Designing a minibinder against a Streptomyces pentapeptide repeat protein

A loop tyrosine stood out in the binding site on the target, a pentapeptide repeat-containing protein from an unclassified Streptomyces. The starting design, a three-helix minibinder of 76 residues, laid its first helix against this ring. All structures and binding effects described here were computed, and none were measured.

Target sequence: MPLAGTDLTGTDLKGVYLGYADLRECSLRGCDLSDASLTGADLTGADMTGATLTGVNAGLSDLTGADLRDVRADDAVLSRARLVRTTLRGASLRRAKLLAADLTDADLTDADLSSAVLIGARTDGAVMTGTRTDGVRRGSLRP

Starting binder sequence: MSFEERNKRYREKKEEYNKKIDDKLDEFEELLKEGKDLEKLAEKAMKFLDKLYEYFSSKQQERLANVLEAIMKALQ

Here is the predicted structure of the unmutated complex.
Amino acid sequence: MPLAGTDLTGTDLKGVYLGYADLRECSLRGCDLSDASLTGADLTGADMTGATLTGVNAGLSDLTGADLRDVRADDAVLSRARLVRTTLRGASLRRAKLLAADLTDADLTDADLSSAVLIGARTDGAVMTGTRTDGVRRGSLRP
Amino acid sequence: MSFEERNKRYREKKEEYNKKIDDKLDEFEELLKEGKDLEKLAEKAMKFLDKLYEYFSSKQQERLANVLEAIMKALQ
């Protein structure tokens, strides 16, 4: 689904299927993506500031360089997502599933990861200043 | 295919696979209780996730995470 560069600001996308969509450099600012599927979507460079992602399935998605400041992503599924150099400042990610996600160099300043699952996640270079990590579940999947 | 048709097919597939995923998670939880071949169990669990990834709910991912976490603790 070719949507690269599209301005979808403020759109109600609740529960929609956008799996494997091309959303590169689109604007999803303030969108309601609650319970949507973004599985395998290319979201590189997308602006998702202030979006609601509660319960979204964004596993296998590529969010490299995307802007997710102040997103509400509680209960989101981001397993095996690429969150490389992704800005997550002030994001709410409570109980999010980040199994084997790549958070290399992500900015998690003041993000809330309470009770998130980071089993197998890569966090090299991630900025964790002020990040809430109460109850975070971690561990390597490689012996 | 229209946007609406894609959404309908996805919802139908998600409903179709929901029981299969729950049944497989039940199987993983039972194998965890047996405690045999836990590294193999973790591998099977991740392969199953990769196969049906887009149809797992957040609750089903939580159940899988619980299995993986218990395996990792047992192998420490």

From that tyrosine, Y17, the site ran across target T39, N57 and L60, which met the binder loop between helices 2 and 3. Binder helix 3 then faced the target's positively charged K97 and R137 and its hydrophobic V117, I119 and L141. Each candidate carried one swap and was compared with the parent sequence, the best design up to that point.

The first candidate was F3S, in helix 1, where the phenylalanine rested against target M1 and V16. Predicted binding was reduced. The variant could not be placed with confidence, so its contacts were uncertain, but a small polar serine probably could not cover this hydrophobic spot.

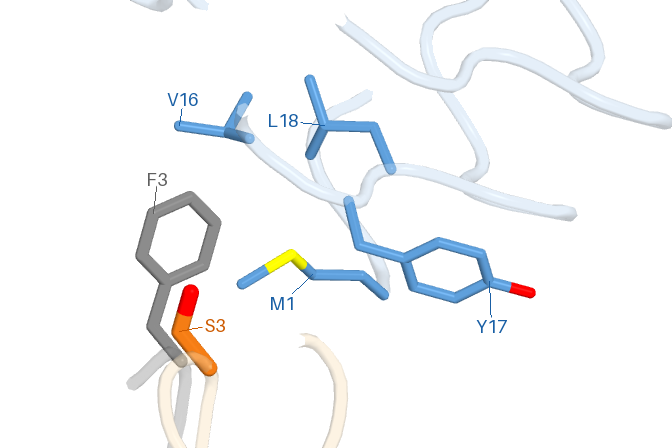
F3S beside target M1, V16, Y17 and L18, with the old side chain in gray, the new one in orange and target residues in blue. These views use one predicted model apiece and draw its polar contacts as dashes; the text goes by what most predictions agree on, which may be fewer bonds.

E39M replaced a helix 2 glutamate that only grazed target P143. Predicted binding was essentially unchanged, and the swap was not kept. Methionine did settle against the proline, but this peripheral contact seemed to be worth little.

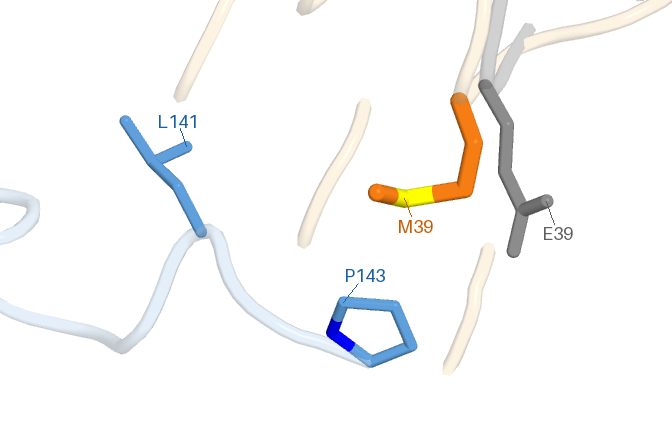
E39M with target L141 and P143.

In helix 3, E69K reversed the charge of a glutamate that lay against target R137 and formed a salt bridge with it. The modelled interface deteriorated sharply. No reliable pose emerged, and repulsion between lysine and arginine was a plausible cause.

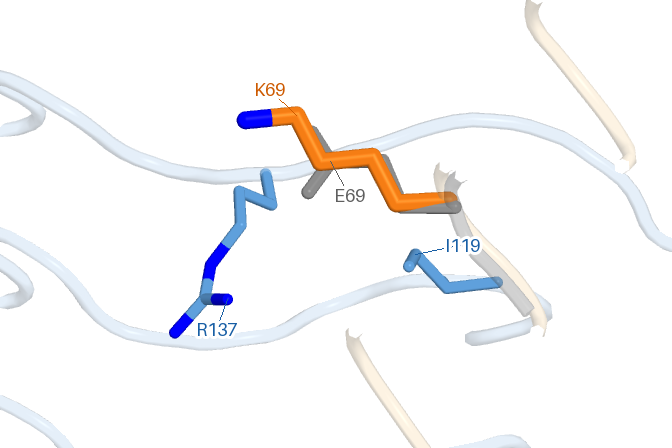
E69K with target I119 and R137.

E39P returned to the helix 2 glutamate at the fringe of target P143. It left predicted binding about the same, so the parent sequence stood. Proline also just brushed P143, while binder S58 lost its hydrogen bond to the backbone of target D75. Although proline often disrupts helices, it appeared tolerated here.

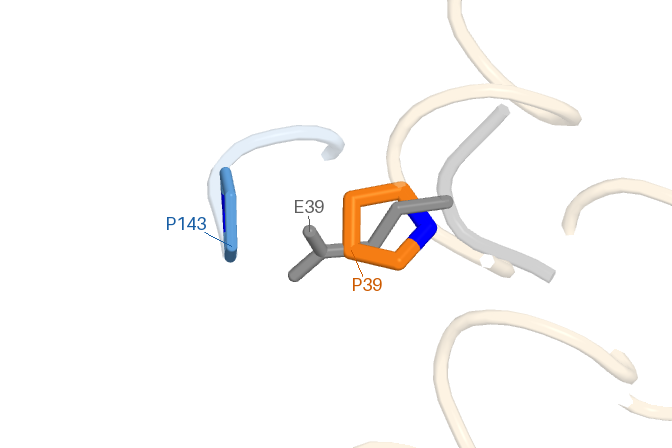
E39P next to target P143.

S58N altered that serine, which bonded to the target D75 backbone from the start of helix 3. Predicted binding showed no clear change, and the swap was set aside. Asparagine kept the bond, leaned on D75 and K97 and hydrogen-bonded to K97, but binder R6 lost its bond to the target G19 backbone. The gains and the loss may have cancelled.

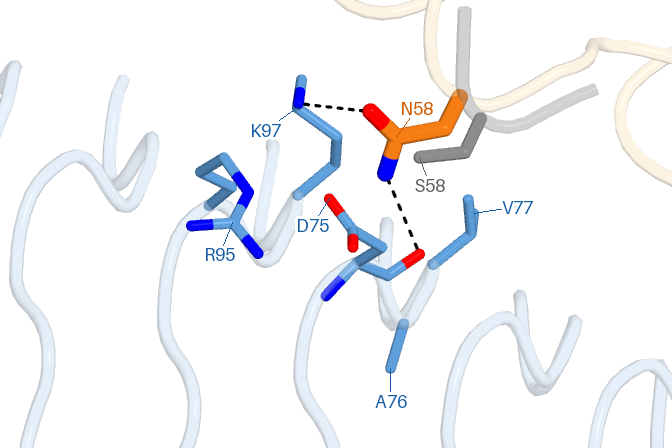
S58N among target D75, V77, R95 and K97.

A65W put tryptophan in place of a helix 3 alanine that sat against target V117. Predicted binding was greatly reduced. The complex could not be modelled confidently, perhaps because the large ring had no room between helix and target.

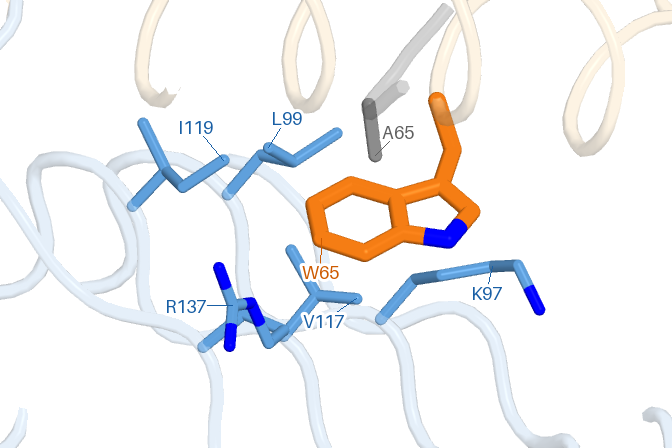
A65W with target K97, L99, V117, I119 and R137.

Farther along helix 3, M72Y exchanged a methionine touching target I119 and G139. The modelled interface held about level, and methionine stayed. Tyrosine contacted G139 and S140, while binder S58 lost its bond to target D75. Another large side chain could apparently serve here, though with no advantage.

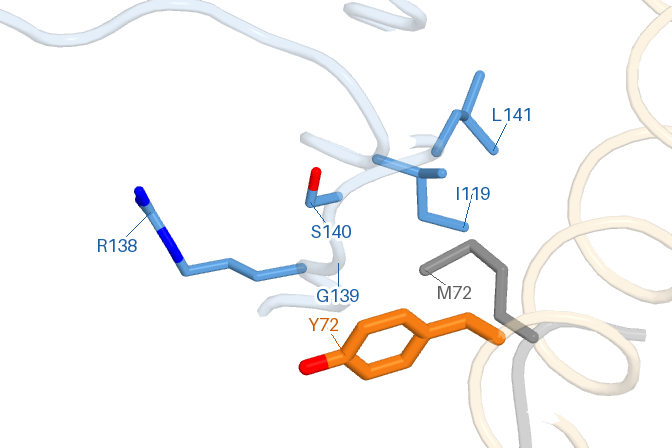
M72Y with target I119, G139, S140 and L141.

E69L removed the charge from the glutamate paired with target R137. Predicted binding was about unchanged, and the parent sequence was retained. Leucine still lay against the arginine, without a salt bridge. This suggested that E69K had suffered more from adding a positive charge than from losing a negative one.

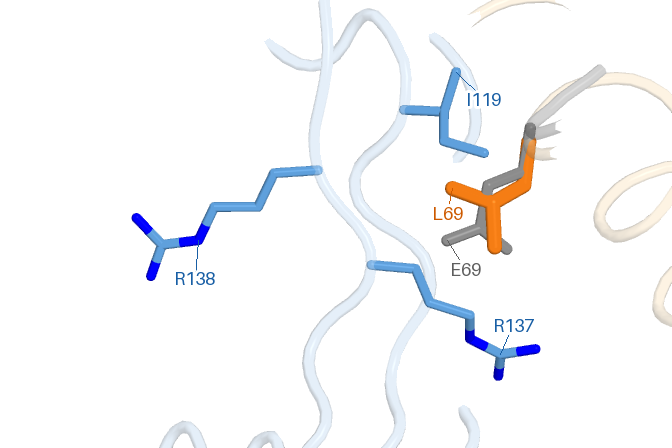
E69L with target I119, R137 and R138.

Q61R changed a helix 3 glutamine that nestled against target V77 and K97 and hydrogen-bonded to S79. A large reduction in predicted binding followed, with no trustworthy pose. Arginine was probably too long for the space, and it would have brought positive charge close to K97.

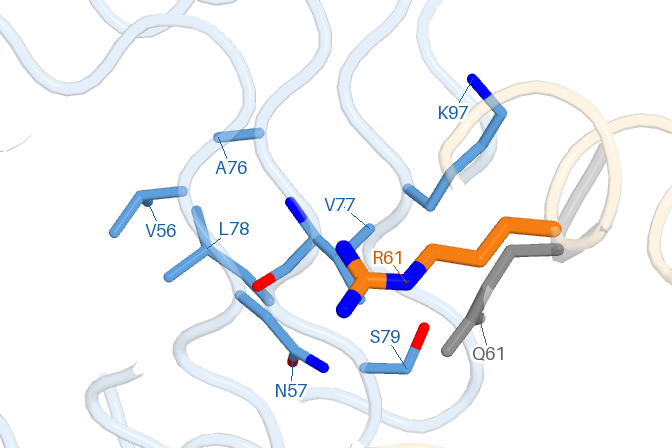
Q61R, laid onto the earlier design's pose, with target N57, V77, S79 and K97.

In the binder loop, F56W enlarged a phenylalanine that made only glancing contact with target N57. Predicted binding was improved, and this candidate became the parent sequence. W56 formed a backbone hydrogen bond to N57. Binder D50, E54 and S58 gained packing against target R80, Y17 and D75, respectively, although binder R6 lost its bond to target G19. Since the new bond used the backbone, the larger ring may have helped indirectly, by seating the loop better.

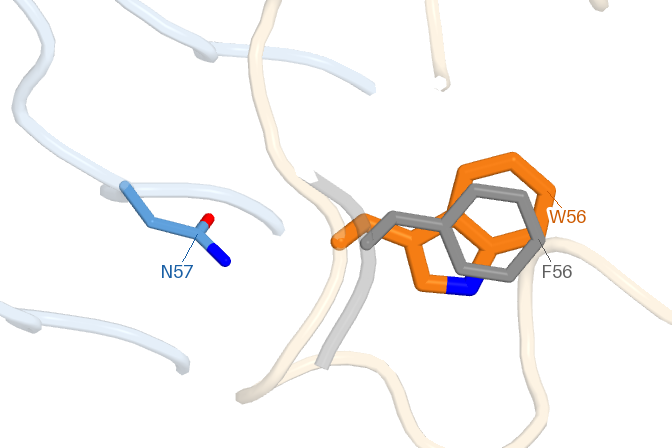
F56W beside target N57.

W56Y then tried tyrosine in place of the tryptophan whose backbone bonded to target N57. The modelled interface deteriorated, so W56 was kept. Tyrosine scarcely reached N57, and packing was lost between binder F3 and target L18 and between binder D50 and target R80. Like phenylalanine, it seemed too small to hold the loop in the same way.

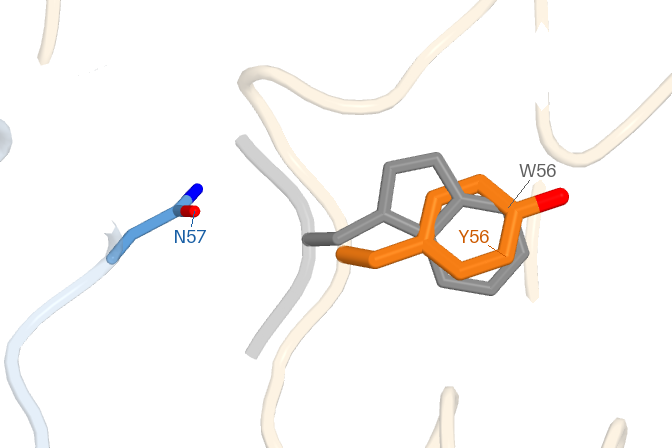
W56Y beside target N57.

Y53Q replaced a loop tyrosine that lay across target T39, G59, L60 and R80, with hydrogen bonds from its backbone to N57 and to the backbone of S79. The modelled interface improved, and the swap joined F56W in the parent sequence. Glutamine kept both bonds and all the packing except that on R80. A slimmer polar side chain may have fitted more easily, but the contacts alone did not explain the gain.

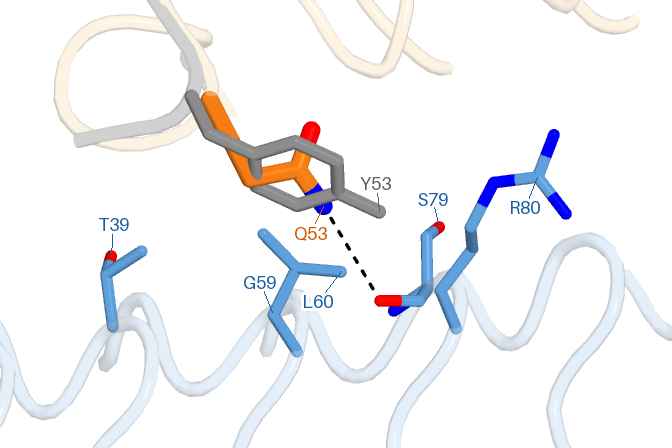
Y53Q with target T39, G59, L60, S79 and R80.

M72S shortened the helix 3 methionine resting on target I119 and G139. Predicted binding was reduced. Serine touched G139 and hydrogen-bonded to the S140 backbone, but neither it nor binder L68 now reached target I119. Binder L68 and E39 gained contact with target L99 and P143, respectively, while binder R6 left target M1. Tyrosine had also given up I119 without penalty, so lost bulk was the likelier cause.

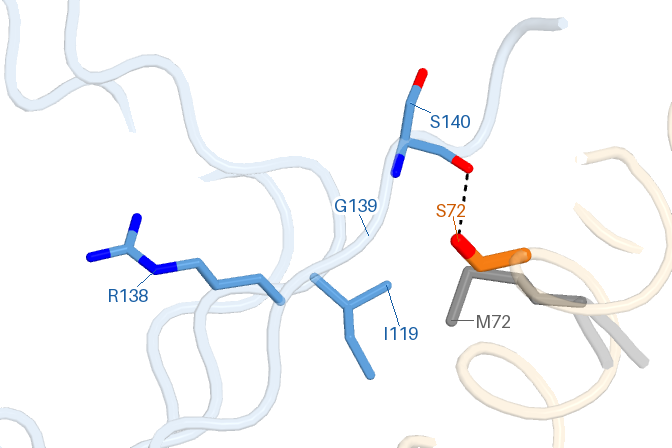
M72S with target I119, R138, G139 and S140.

K8E reversed the charge of a helix 1 lysine that had no lasting contact with the target. Predicted binding stayed much as it was, and the swap was not adopted. Glutamate found no steady partner either, which probably explained the indifference.

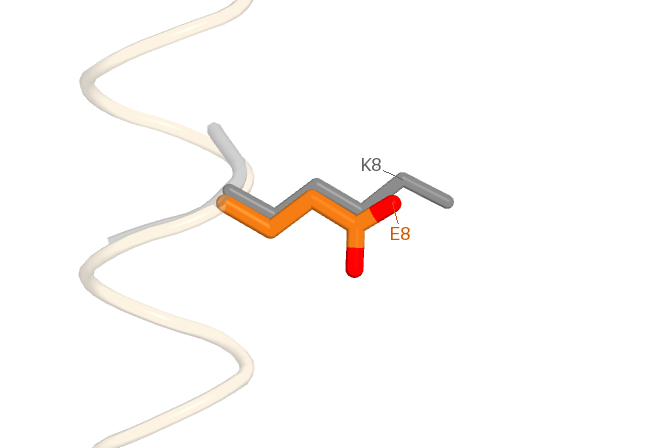
K8E, with no target residue close enough to be drawn.

The next candidate, L64M, changed a helix 3 leucine seated against target L99. The modelled interface deteriorated. Methionine hardly met L99, binder N7 and E54 lost packing on target Y17, and E54 lost its backbone bond to target N57, although binder Y10 gained contact with target S37. Leucine's branched shape may have helped align the binder across the site.

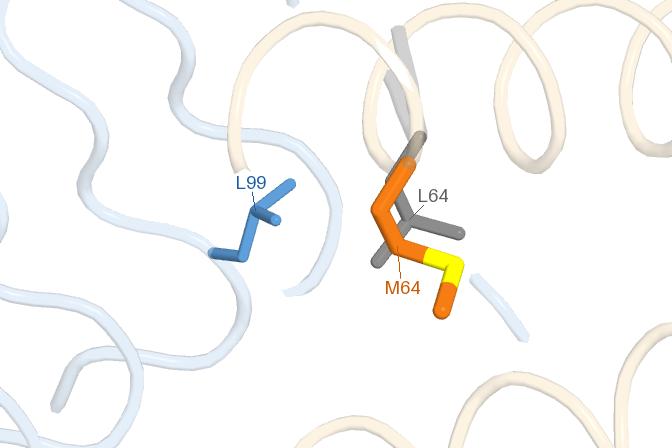
L64M beside target L99.

E54L replaced a loop glutamate that hydrogen-bonded to target Y17, pressed against Y17, Y20 and T39, and bonded through its backbone to N57. Predicted binding fell steeply. Leucine kept the backbone bond and the packing on Y17 and T39, but lost the Y17 hydrogen bond and the Y20 contact. Binder W56 also lost its bond to target N57. The tyrosine apparently needed a polar partner, for which hydrophobic contact was no substitute.

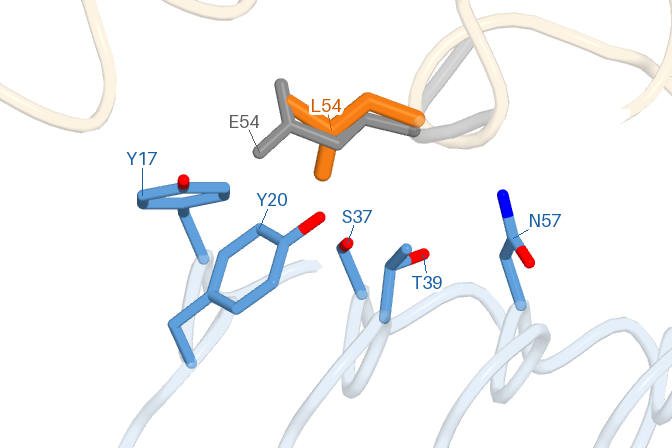
E54L with target Y17, Y20, S37, T39 and N57.

A65M placed a long, flexible side chain where the helix 3 alanine met target V117. The modelled interface deteriorated severely. Methionine reached both V117 and L99, and binder M46 and L68 also gained contact with target L99. However, binder E54 and W56 lost their bonds to target N57, as did binder S58 to target D75. Together with A65W, this suggested that bulk here pushed the binder out of position.

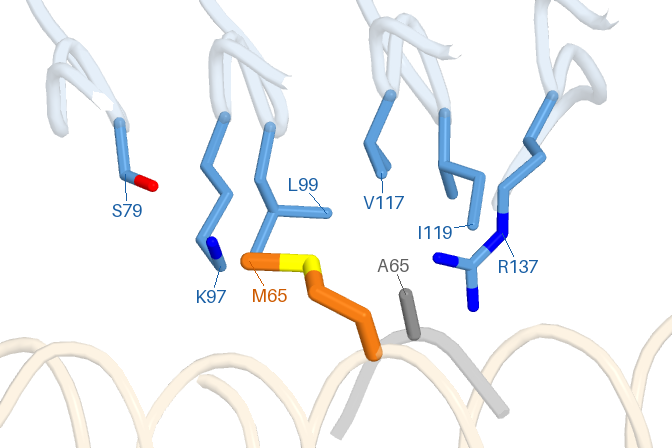
A65M with target K97, L99, V117 and I119.

E69R put arginine in place of the helix 3 glutamate salt-bridged to target R137. Predicted binding was reduced, and glutamate remained. Arginine lay against I119 and R137, bringing like charges close together. Repulsion would fit the whole series, since neutral leucine was tolerated and both positive residues were penalized.

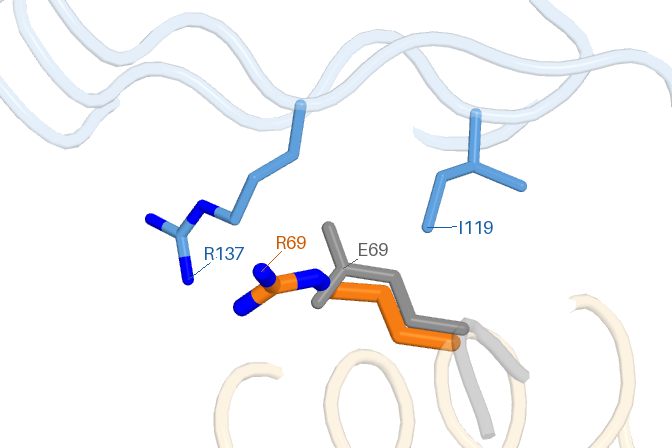
E69R with target I119 and R137.

The best design overall was Y53Q+F56W. Its predicted binding was greatly improved over the start, and its interface was modelled with confidence.

Final binder sequence: MSFEERNKRYREKKEEYNKKIDDKLDEFEELLKEGKDLEKLAEKAMKFLDKLQEYWSSKQQERLANVLEAIMKALQ

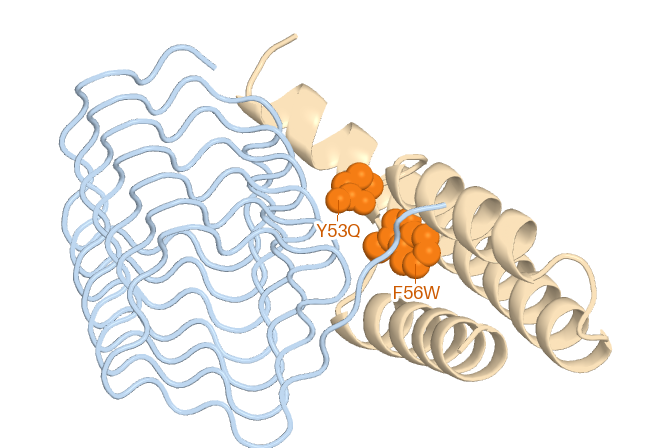
The whole final complex, with the target in pale blue, the binder in pale orange and the side chains changed by Y53Q+F56W as orange spheres.

The predictions favored a binder whose loop sat closely on the target from Y17 to N57 and L60. In that loop, they preferred glutamine to tyrosine at 53, a hydrogen-bonding glutamate to leucine at 54, and tryptophan to smaller aromatic rings at 56. In helix 1, they favored phenylalanine over serine at 3, against target M1, V16 and L18.

Along binder helix 3, the favored residues were a neutral, polar glutamine at 61, a branched leucine at 64, a small alanine at 65 and a large side chain such as methionine or tyrosine at 72. Position 69 accepted glutamate or leucine, and the swaps tried at 8, 39 and 58 made little difference. The changes to avoid, according to the predictions, were positive charge at 61 or 69, facing target K97 and R137, added bulk at 65, a small polar residue at 3 or 72, and loss of the polar partner for target Y17.